The target is a MerR family transcriptional regulator from an unclassified Phenylobacterium, and the sequence shown may be only one domain of it. MerR proteins are DNA-binding regulators of transcription.

Target sequence: MSASPEFSLTQLSRTYGVTPRAIRHYDDVGLIKPHRNRANRRRLDLAERDRLLFILRLREAGLGLGEISRIVAVGRRHGPSEQLARACDALSDRIVDLECALPPKPASVEAAVSVLKALETEMAA

The binder is a nanobody of 115 residues, numbered sequentially along the chain rather than by an antibody scheme.

Starting binder sequence: EVQLVESGGGLVQAGESLRLSCAASGSISSIYFMGWYRQPPGKQREGVAAISQSGHTWYAESVKGRFAISKANAKNTVYLQMNSLRPEDTAVYYCKVYDDRGGYWGQGTQVTVSS

Here is the predicted structure of the unmutated complex.
């Protein structure tokens, strides 16, 4: 009965403020796996849209793509609860590194804390 | 609001050990970071050691191998074991905690190492 929603790169870009170039890059490095429609245009299903949003949140906190790839791999292997737990650990480790960096980067710490708080709320839901 | 209580400072001779404690109390939710900073006389405050929620640790190069940070999650307490103390470790030591609302500092505890 239900149709699977799918999302164009233009729609995702307008909604979430990510460039189509960034989305294509995440596809190219294997972080997301869009399909191609009958017009040969990239489309994300709901699961891949949610994965893109997750990647964007971790990028906002300043995690590198290599670290994000390891977190996503945990999610694919062990499910979303383990993915969230691993992301929270990575963010808390980043907070330590940022707090101890010279020069200090308080705005970067605040960004990482904000994302970590949001993920913990999601994990408790 | 979170309150931090440091203890364990004092006057010691070079080569001796001290253990600092910092207990966090009050309205505590999720603690993401616990750490120790120090301010030597006439110098800027600098990081000494820190521990993350997951147990990831960081140490300043000058204290690696001599200091050890640890935590007791059930007590919201962080410890700094300071071995092989040197006169240049003389400073006011501050605890810092970061939770979901921001960072909190202790009032500091004096460590003085005489030669």

Both the structures and the verdicts on binding below come from computation; nothing here has been measured.

The starting nanobody sits on a largely helical face of the target. Acidic residues line much of it (target Asp89, Asp93, Asp97, Glu99 and Glu120), around a nonpolar strip formed by target Ile95, Val96, Val113 and Leu116. Target Ser92, Cys100 and Lys117 complete the main surface. All three CDRs of the binder take part. Tyr32 and Phe33 in CDR1 cover the nonpolar strip, CDR2 lies along the aspartates, and Lys96 in CDR3 forms a salt bridge with target Glu99. Each round below introduces one or more mutations into the parent sequence, the best design so far.

### Round 1: Ser52, Lys96 and Tyr98

Following Ser52 to Tyr, Lys96 to Tyr and Tyr98 to Glu, the complex with the target is predicted to be far less stable, and the parent sequence stays as it was. In the parent, Ser52 hydrogen-bonds to target Asp93, while Lys96 and Tyr98 both lie against target Glu99. The model finds no reliable placement for the variant. A likely reason is charge: the mutations remove a positive group beside Glu99 and add a negative one. The round cannot divide the blame among the three.

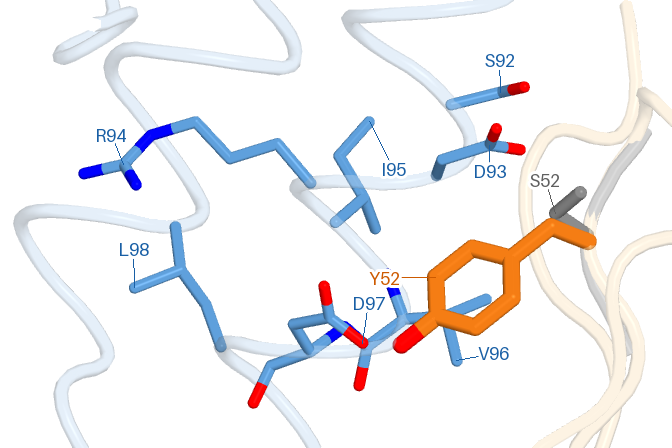
Ser52 to Tyr, with the old side chain in gray, the new one in orange and target residues including Ser92, Asp93 and Val96 in blue; the variant is laid onto the earlier pose. Throughout, dashed lines are the polar contacts of just the one model drawn; the text goes by what most predictions agree on, which may be fewer bonds.

### Round 2: Tyr32, Phe33 and Ser52

Binding with Tyr32 to Trp, Phe33 to Glu and Ser52 to Glu worsens greatly in the prediction, so the parent sequence is kept. Tyr32 and Phe33 cover target Ile95 and its neighbors, and Ser52 bonds to target Asp93. Again the variant has no dependable pose. Two new acids facing an acidic surface probably suffer repulsion, Glu33 near target Glu99 and Glu52 near target Asp93. The effect of Trp32 cannot be separated.

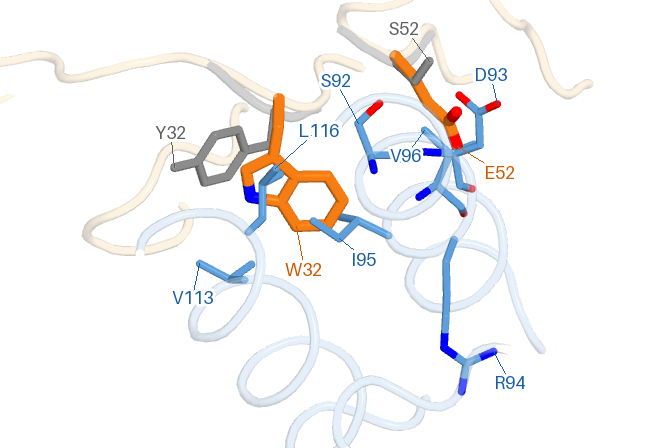
Tyr32 to Trp and Ser52 to Glu, laid onto the earlier pose, with target residues including Ser92, Asp93, Ile95, Val113 and Leu116.

### Round 3: Ser30 and Ser54

After Ser30 to Tyr and Ser54 to Thr, the binder is expected to show a loss in affinity relative to the parent sequence, which carries on unchanged. Ser30 gives up its hydrogen bond to target Glu120, and Tyr30 rests against that residue instead. Thr54 keeps both of Ser54's contacts, the packing on target Asp89 and the hydrogen bond to target Asp93. Elsewhere, Gln53 loses its bond to Glu120 and Asp100 its contact with target Lys117. The lost polar contacts may account for the result, though the pair was tested only together.

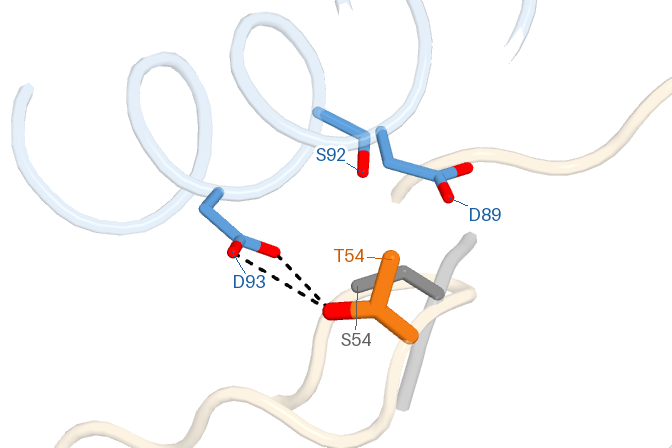
Ser54 to Thr beside target Asp89, Ser92 and Asp93.

### Round 4: Ser52

In the Ser52 to Lys variant, the bond with the target is predicted to be about as strong as in the parent sequence, which is retained. Lys52 gives up the contacts with target Val96 and Asp93 for a salt bridge with target Asp89, a hydrogen bond to target Ser92 and packing on target Cys88 and Glu120. The binder shifts to allow this. Phe33 gains contacts with target Ser92 and Leu116, while Tyr32 loses those with Val113, Leu116 and Glu120. A positive charge suits this acidic edge, but the gain seems to be offset by what Tyr32 gives up.

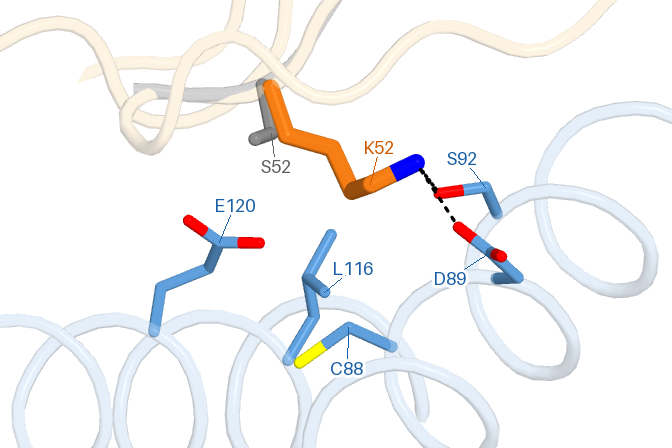
Ser52 to Lys near target Cys88, Asp89, Ser92, Leu116 and Glu120, with the old binder laid onto the new pose.

### Round 5: Ser52, Ser54 and His56

The thing to know about Ser52 to Gly, Ser54 to Leu and His56 to Tyr is that, by prediction, they leave the interaction with the target roughly alone, and the parent sequence stands. The binder again shifts. Gly52 makes only slight contact with target Glu120. Leu54 packs on Glu120 and Thr121 of the target, and its backbone hydrogen-bonds to Glu120. Tyr56 packs on target Cys88, Glu120 and Met123, and its side chain hydrogen-bonds to Asp89. Against this, the bonds from Tyr37 to target Glu99 and from Gln53 to target Glu120 disappear. New contacts appear to replace old ones without net benefit.

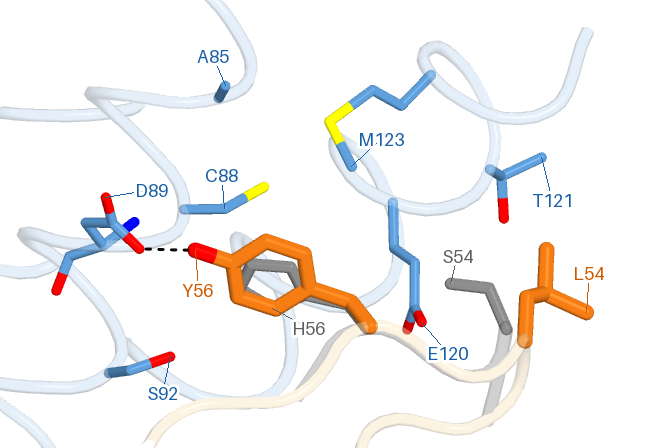
Ser54 to Leu and His56 to Tyr near target Cys88, Asp89, Glu120, Thr121 and Met123, with the old binder laid onto the new pose.

### Round 6: Tyr32

Following Tyr32 to Lys, the complex with the target is predicted to be less stable, and the parent sequence is unchanged. Tyr32 packs on target Ile95, Val113, Leu116 and Glu120 and hydrogen-bonds to Glu120. Lys32 forms a salt bridge with Glu120 and still touches Leu116, but loses Ile95 and Val113. The new charge pairing probably does not repay the loss of an aromatic ring from a nonpolar patch.

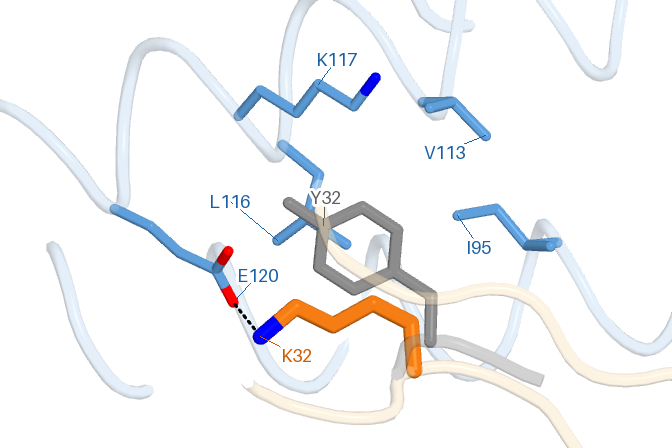
Tyr32 to Lys near target Ile95, Val113, Leu116, Lys117 and Glu120.

### Round 7: Tyr32 and Lys96

Binding with Tyr32 to Lys and Lys96 to Arg worsens, according to the model, and the parent sequence remains. Lys96 holds target Glu99 through a salt bridge, and arginine would keep the positive charge. No trustworthy pose emerges, however, so the new contacts cannot be read. Lys32 is already unfavorable alone, which may be enough to explain the result; what Arg96 contributes stays unknown.

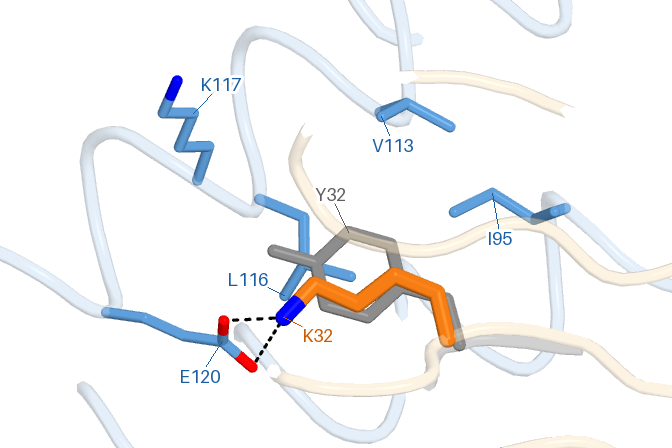
Tyr32 to Lys, from the variant that also carries Lys96 to Arg, near target Ile95, Val113, Leu116 and Glu120.

### Round 8: Phe33, Tyr98 and Asp99

After Phe33 to Tyr, Tyr98 to Val and Asp99 to Asn, the binder is predicted to show near parity in affinity with the parent sequence, which is not replaced. Tyr33 keeps Phe33's contacts with target Ile95, Val96 and Glu99. Val98 has only light contact with target Glu99 and Val113, where Tyr98 packed firmly, and Asn99 brushes Val113 much as Asp99 did. Gln53 exchanges its bond to target Glu120 for packing on target Ser92. Tyr33 probably serves because it remains a large aromatic.

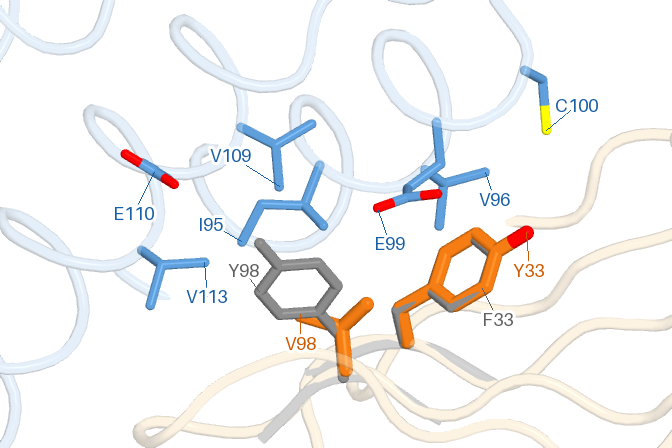
Phe33 to Tyr and Tyr98 to Val near target Ile95, Val96, Glu99, Val109 and Val113.

### Round 9: Ala50

In the Ala50 to Tyr variant, the bond with the target is predicted to be weaker than in the parent sequence, which is kept. Ala50 lies lightly against target Val96 and Cys100. Tyr50 instead packs on and hydrogen-bonds to target Ser92, with the whole binder in a different pose. The likely problem is size: the bulky ring does not seem to fit the original arrangement.

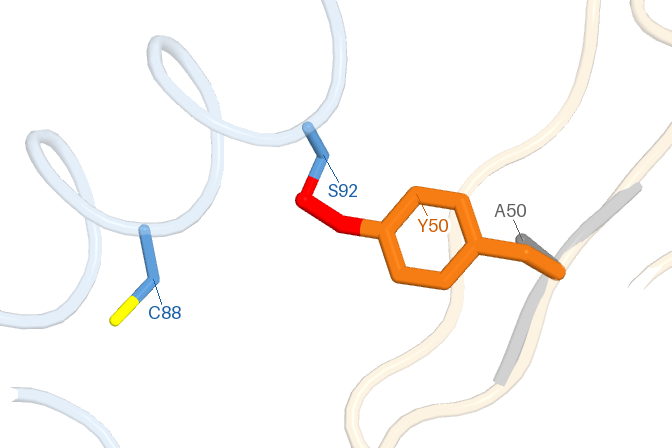
Ala50 to Tyr near target Cys88 and Ser92, with the old binder laid onto the new pose.

### Round 10: Gln53

The thing to know about Gln53 to Pro is that it strengthens the predicted interaction with the target, so this variant becomes the parent sequence. Gln53 loses its hydrogen bond to target Glu120, and Pro53 packs on target Ser92. Phe33 gains target Cys100, His56 gains packing on target Asp97, and the backbone of Asp100 bonds to target Lys117. Other contacts vanish, including Tyr37's bond to target Glu99. With gains and losses this mixed, the contacts alone do not explain the improvement.

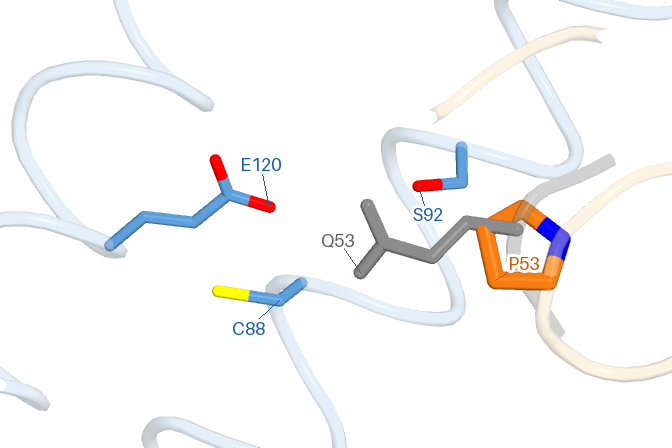
Gln53 to Pro near target Cys88, Ser92 and Glu120.

### Round 11: His56 and Asp100

Following His56 to Tyr and Asp100 to Glu, the complex with the target is predicted to be about equally stable, and the parent sequence with Pro53 stays. Tyr56 reproduces His56's contacts: packing on target Asp93, Val96 and Asp97, and a hydrogen bond to Asp97. Glu100 still packs on target Lys117 but lacks the backbone bond. Tyr32 regains its bond to target Glu120. The preserved contacts fit the small net effect.

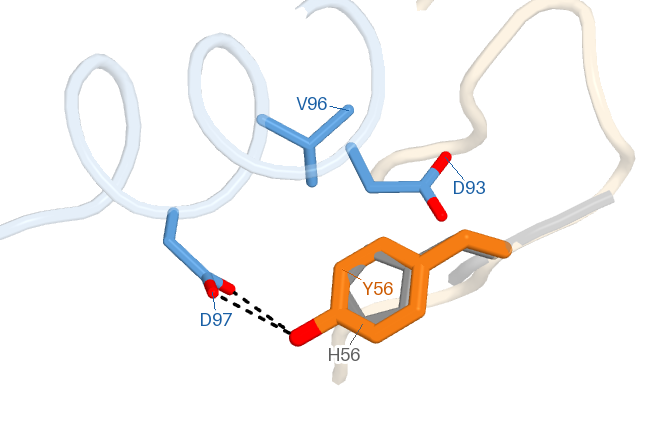
His56 to Tyr near target Asp93, Val96 and Asp97.

### Round 12: Tyr32, Phe33 and Trp58

Binding with Tyr32 to Glu, Phe33 to Trp and Trp58 to Phe worsens severely in the prediction, and the parent sequence is retained. These three aromatics pack on the target's nonpolar strip and on target Cys100. The variant yields no reliable pose. Glu32 would put a negative charge on a nonpolar patch near target Glu120, a plausible cause, but the shares of Trp33 and Phe58 are unresolved.

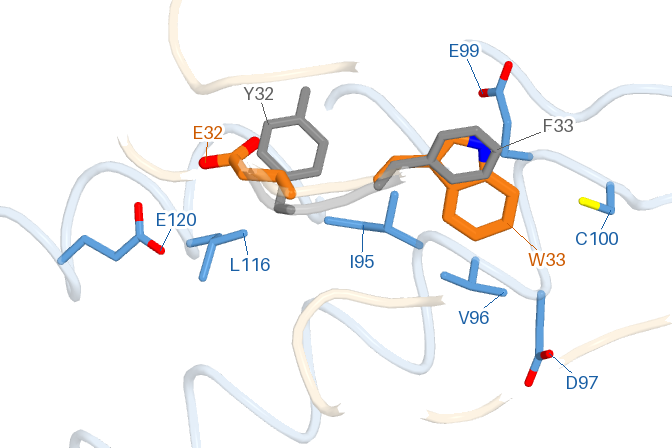
Tyr32 to Glu and Phe33 to Trp, laid onto the earlier pose, near target Ile95, Val96, Glu99, Cys100, Leu116 and Glu120.

### Round 13: Ser30 and Lys96

After Ser30 to Ala and Lys96 to Phe, the binder is expected to show a large loss in affinity relative to the parent sequence, which continues unaltered. Ser30 has only slight contact with target Glu120, whereas Lys96 forms the salt bridge with target Glu99. The model cannot place this variant dependably. Phenylalanine has no charge to offer Glu99, which may well matter, although Ala30 was not tested separately.

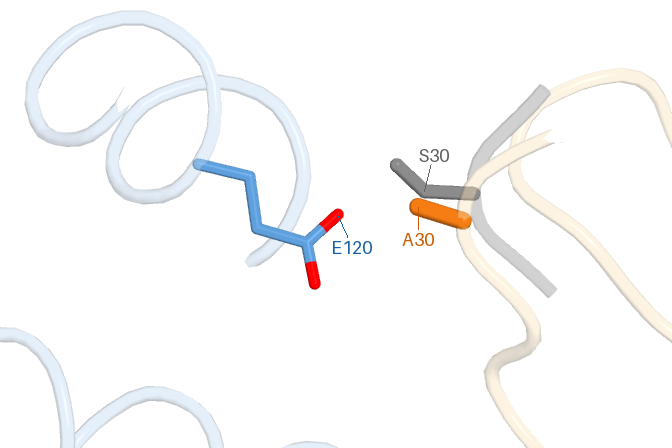
Ser30 to Ala beside target Glu120.

### Round 14: Ser30, Asp100 and Arg101

In the Ser30 to Thr, Asp100 to Thr and Arg101 to Glu variant, the bond with the target is predicted to be stronger than in the parent sequence, and this variant takes its place. Thr30 now packs on target Glu120. Thr100 loses the backbone bond to target Lys117 but packs on both Lys117 and Glu120. Residue 101 has no steady contact before or after. Removing the negative charge at position 100 may ease the approach to Glu120, but the three mutations share the credit.

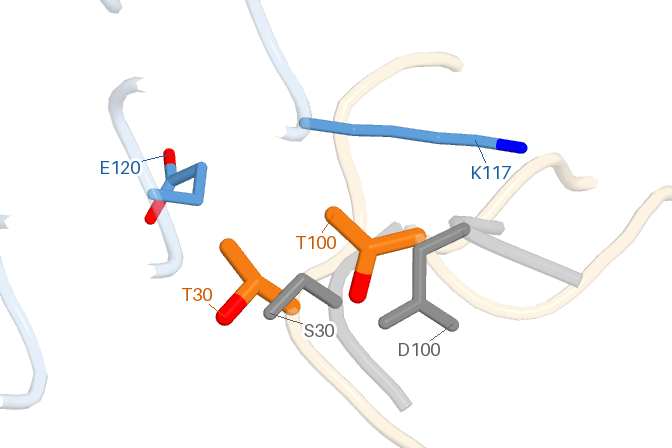
Ser30 to Thr and Asp100 to Thr near target Lys117 and Glu120.

### Round 15: Phe33

The thing to know about Phe33 to His is that it greatly weakens the predicted interaction with the target, and the parent sequence from the previous round holds its place. Phe33 packs on target Val96, Glu99 and Cys100. With His33, the model offers no confident placement. Histidine is smaller and more polar, so it is probably a poorer partner for this partly nonpolar surface.

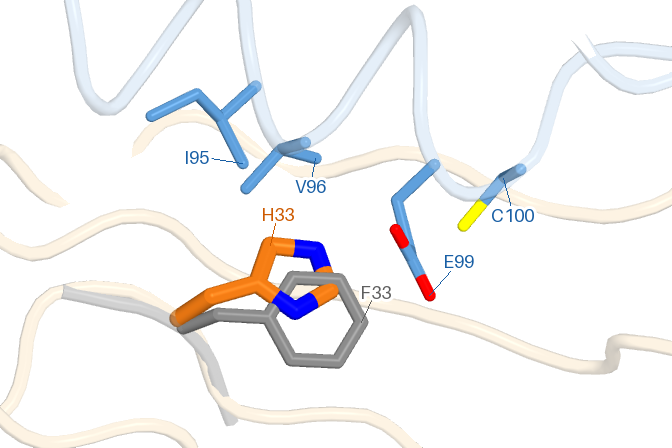
Phe33 to His, laid onto the earlier pose, near target Ile95, Val96, Glu99 and Cys100.

### Round 16: Ala50 and Tyr98

Following Ala50 to Leu and Tyr98 to Phe, the complex with the target is predicted to be more stable, and this variant becomes the parent sequence. Ala50 made only light contact, whereas Leu50 packs on target Val96 and Glu99. Phe98 gives up Tyr98's hydrogen bond and packing at Glu99 and packs on target Val113. Phe33 regains target Ile95, and Trp58 adds Val96, though Tyr32 loses Ile95 and Val113. Added nonpolar contact probably helps, but the two mutations are not separated.

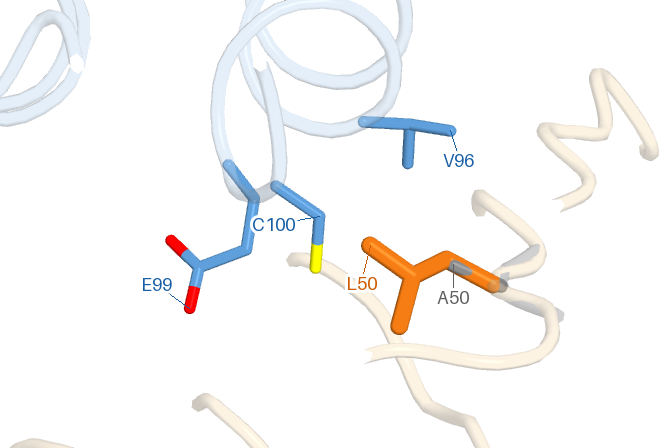
Ala50 to Leu near target Val96, Glu99 and Cys100.

### What this target wants from a binder

The last variant is the best overall, with predicted binding far better than that of the starting nanobody. It carries Thr30, Leu50, Pro53, Phe98, Thr100 and Glu101.

Final binder sequence: EVQLVESGGGLVQAGESLRLSCAASGSISTIYFMGWYRQPPGKQREGVALISPSGHTWYAESVKGRFAISKANAKNTVYLQMNSLRPEDTAVYYCKVFDTEGGYWGQGTQVTVSS

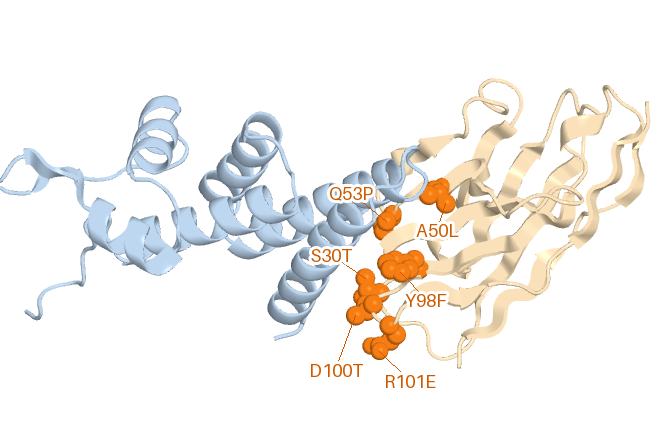
The whole final complex, with the target in pale blue, the binder in pale orange and the side chains that differ from the start as orange spheres.

The predictions favor large aromatics over the nonpolar strip. Position 33 is the clearest case: histidine alone is very costly, while tyrosine is tolerated in a combination. Tyr32 also matters, since lysine there is unfavorable even with a salt bridge to target Glu120. Position 50 seems to want a modest nonpolar side chain: leucine appears in a favorable pair, and tyrosine alone is unfavorable. Phe98 belongs to that same pair, so its own value is uncertain.

Along the target's aspartates, small polar or hydrogen-bonding side chains serve well. Ser52 and Ser54 bond to target Asp93, and His56 to target Asp97; tyrosine at 56 appears only in rounds with little net change. Pro53 is the one single mutation predicted to help. Lys96 pairs with target Glu99, and every round that replaces it fares worse, though always alongside other mutations.

The main thing to avoid is a new acid at the center of this acidic face. Glutamate at 32, 33, 52 or 98 appears only in rounds with large predicted losses, never alone. At the edge the rule relaxes: glutamate at 100 or 101 occurs in rounds that hold or improve. A new salt bridge is also no guarantee of a gain, as lysine at 32 and at 52 shows.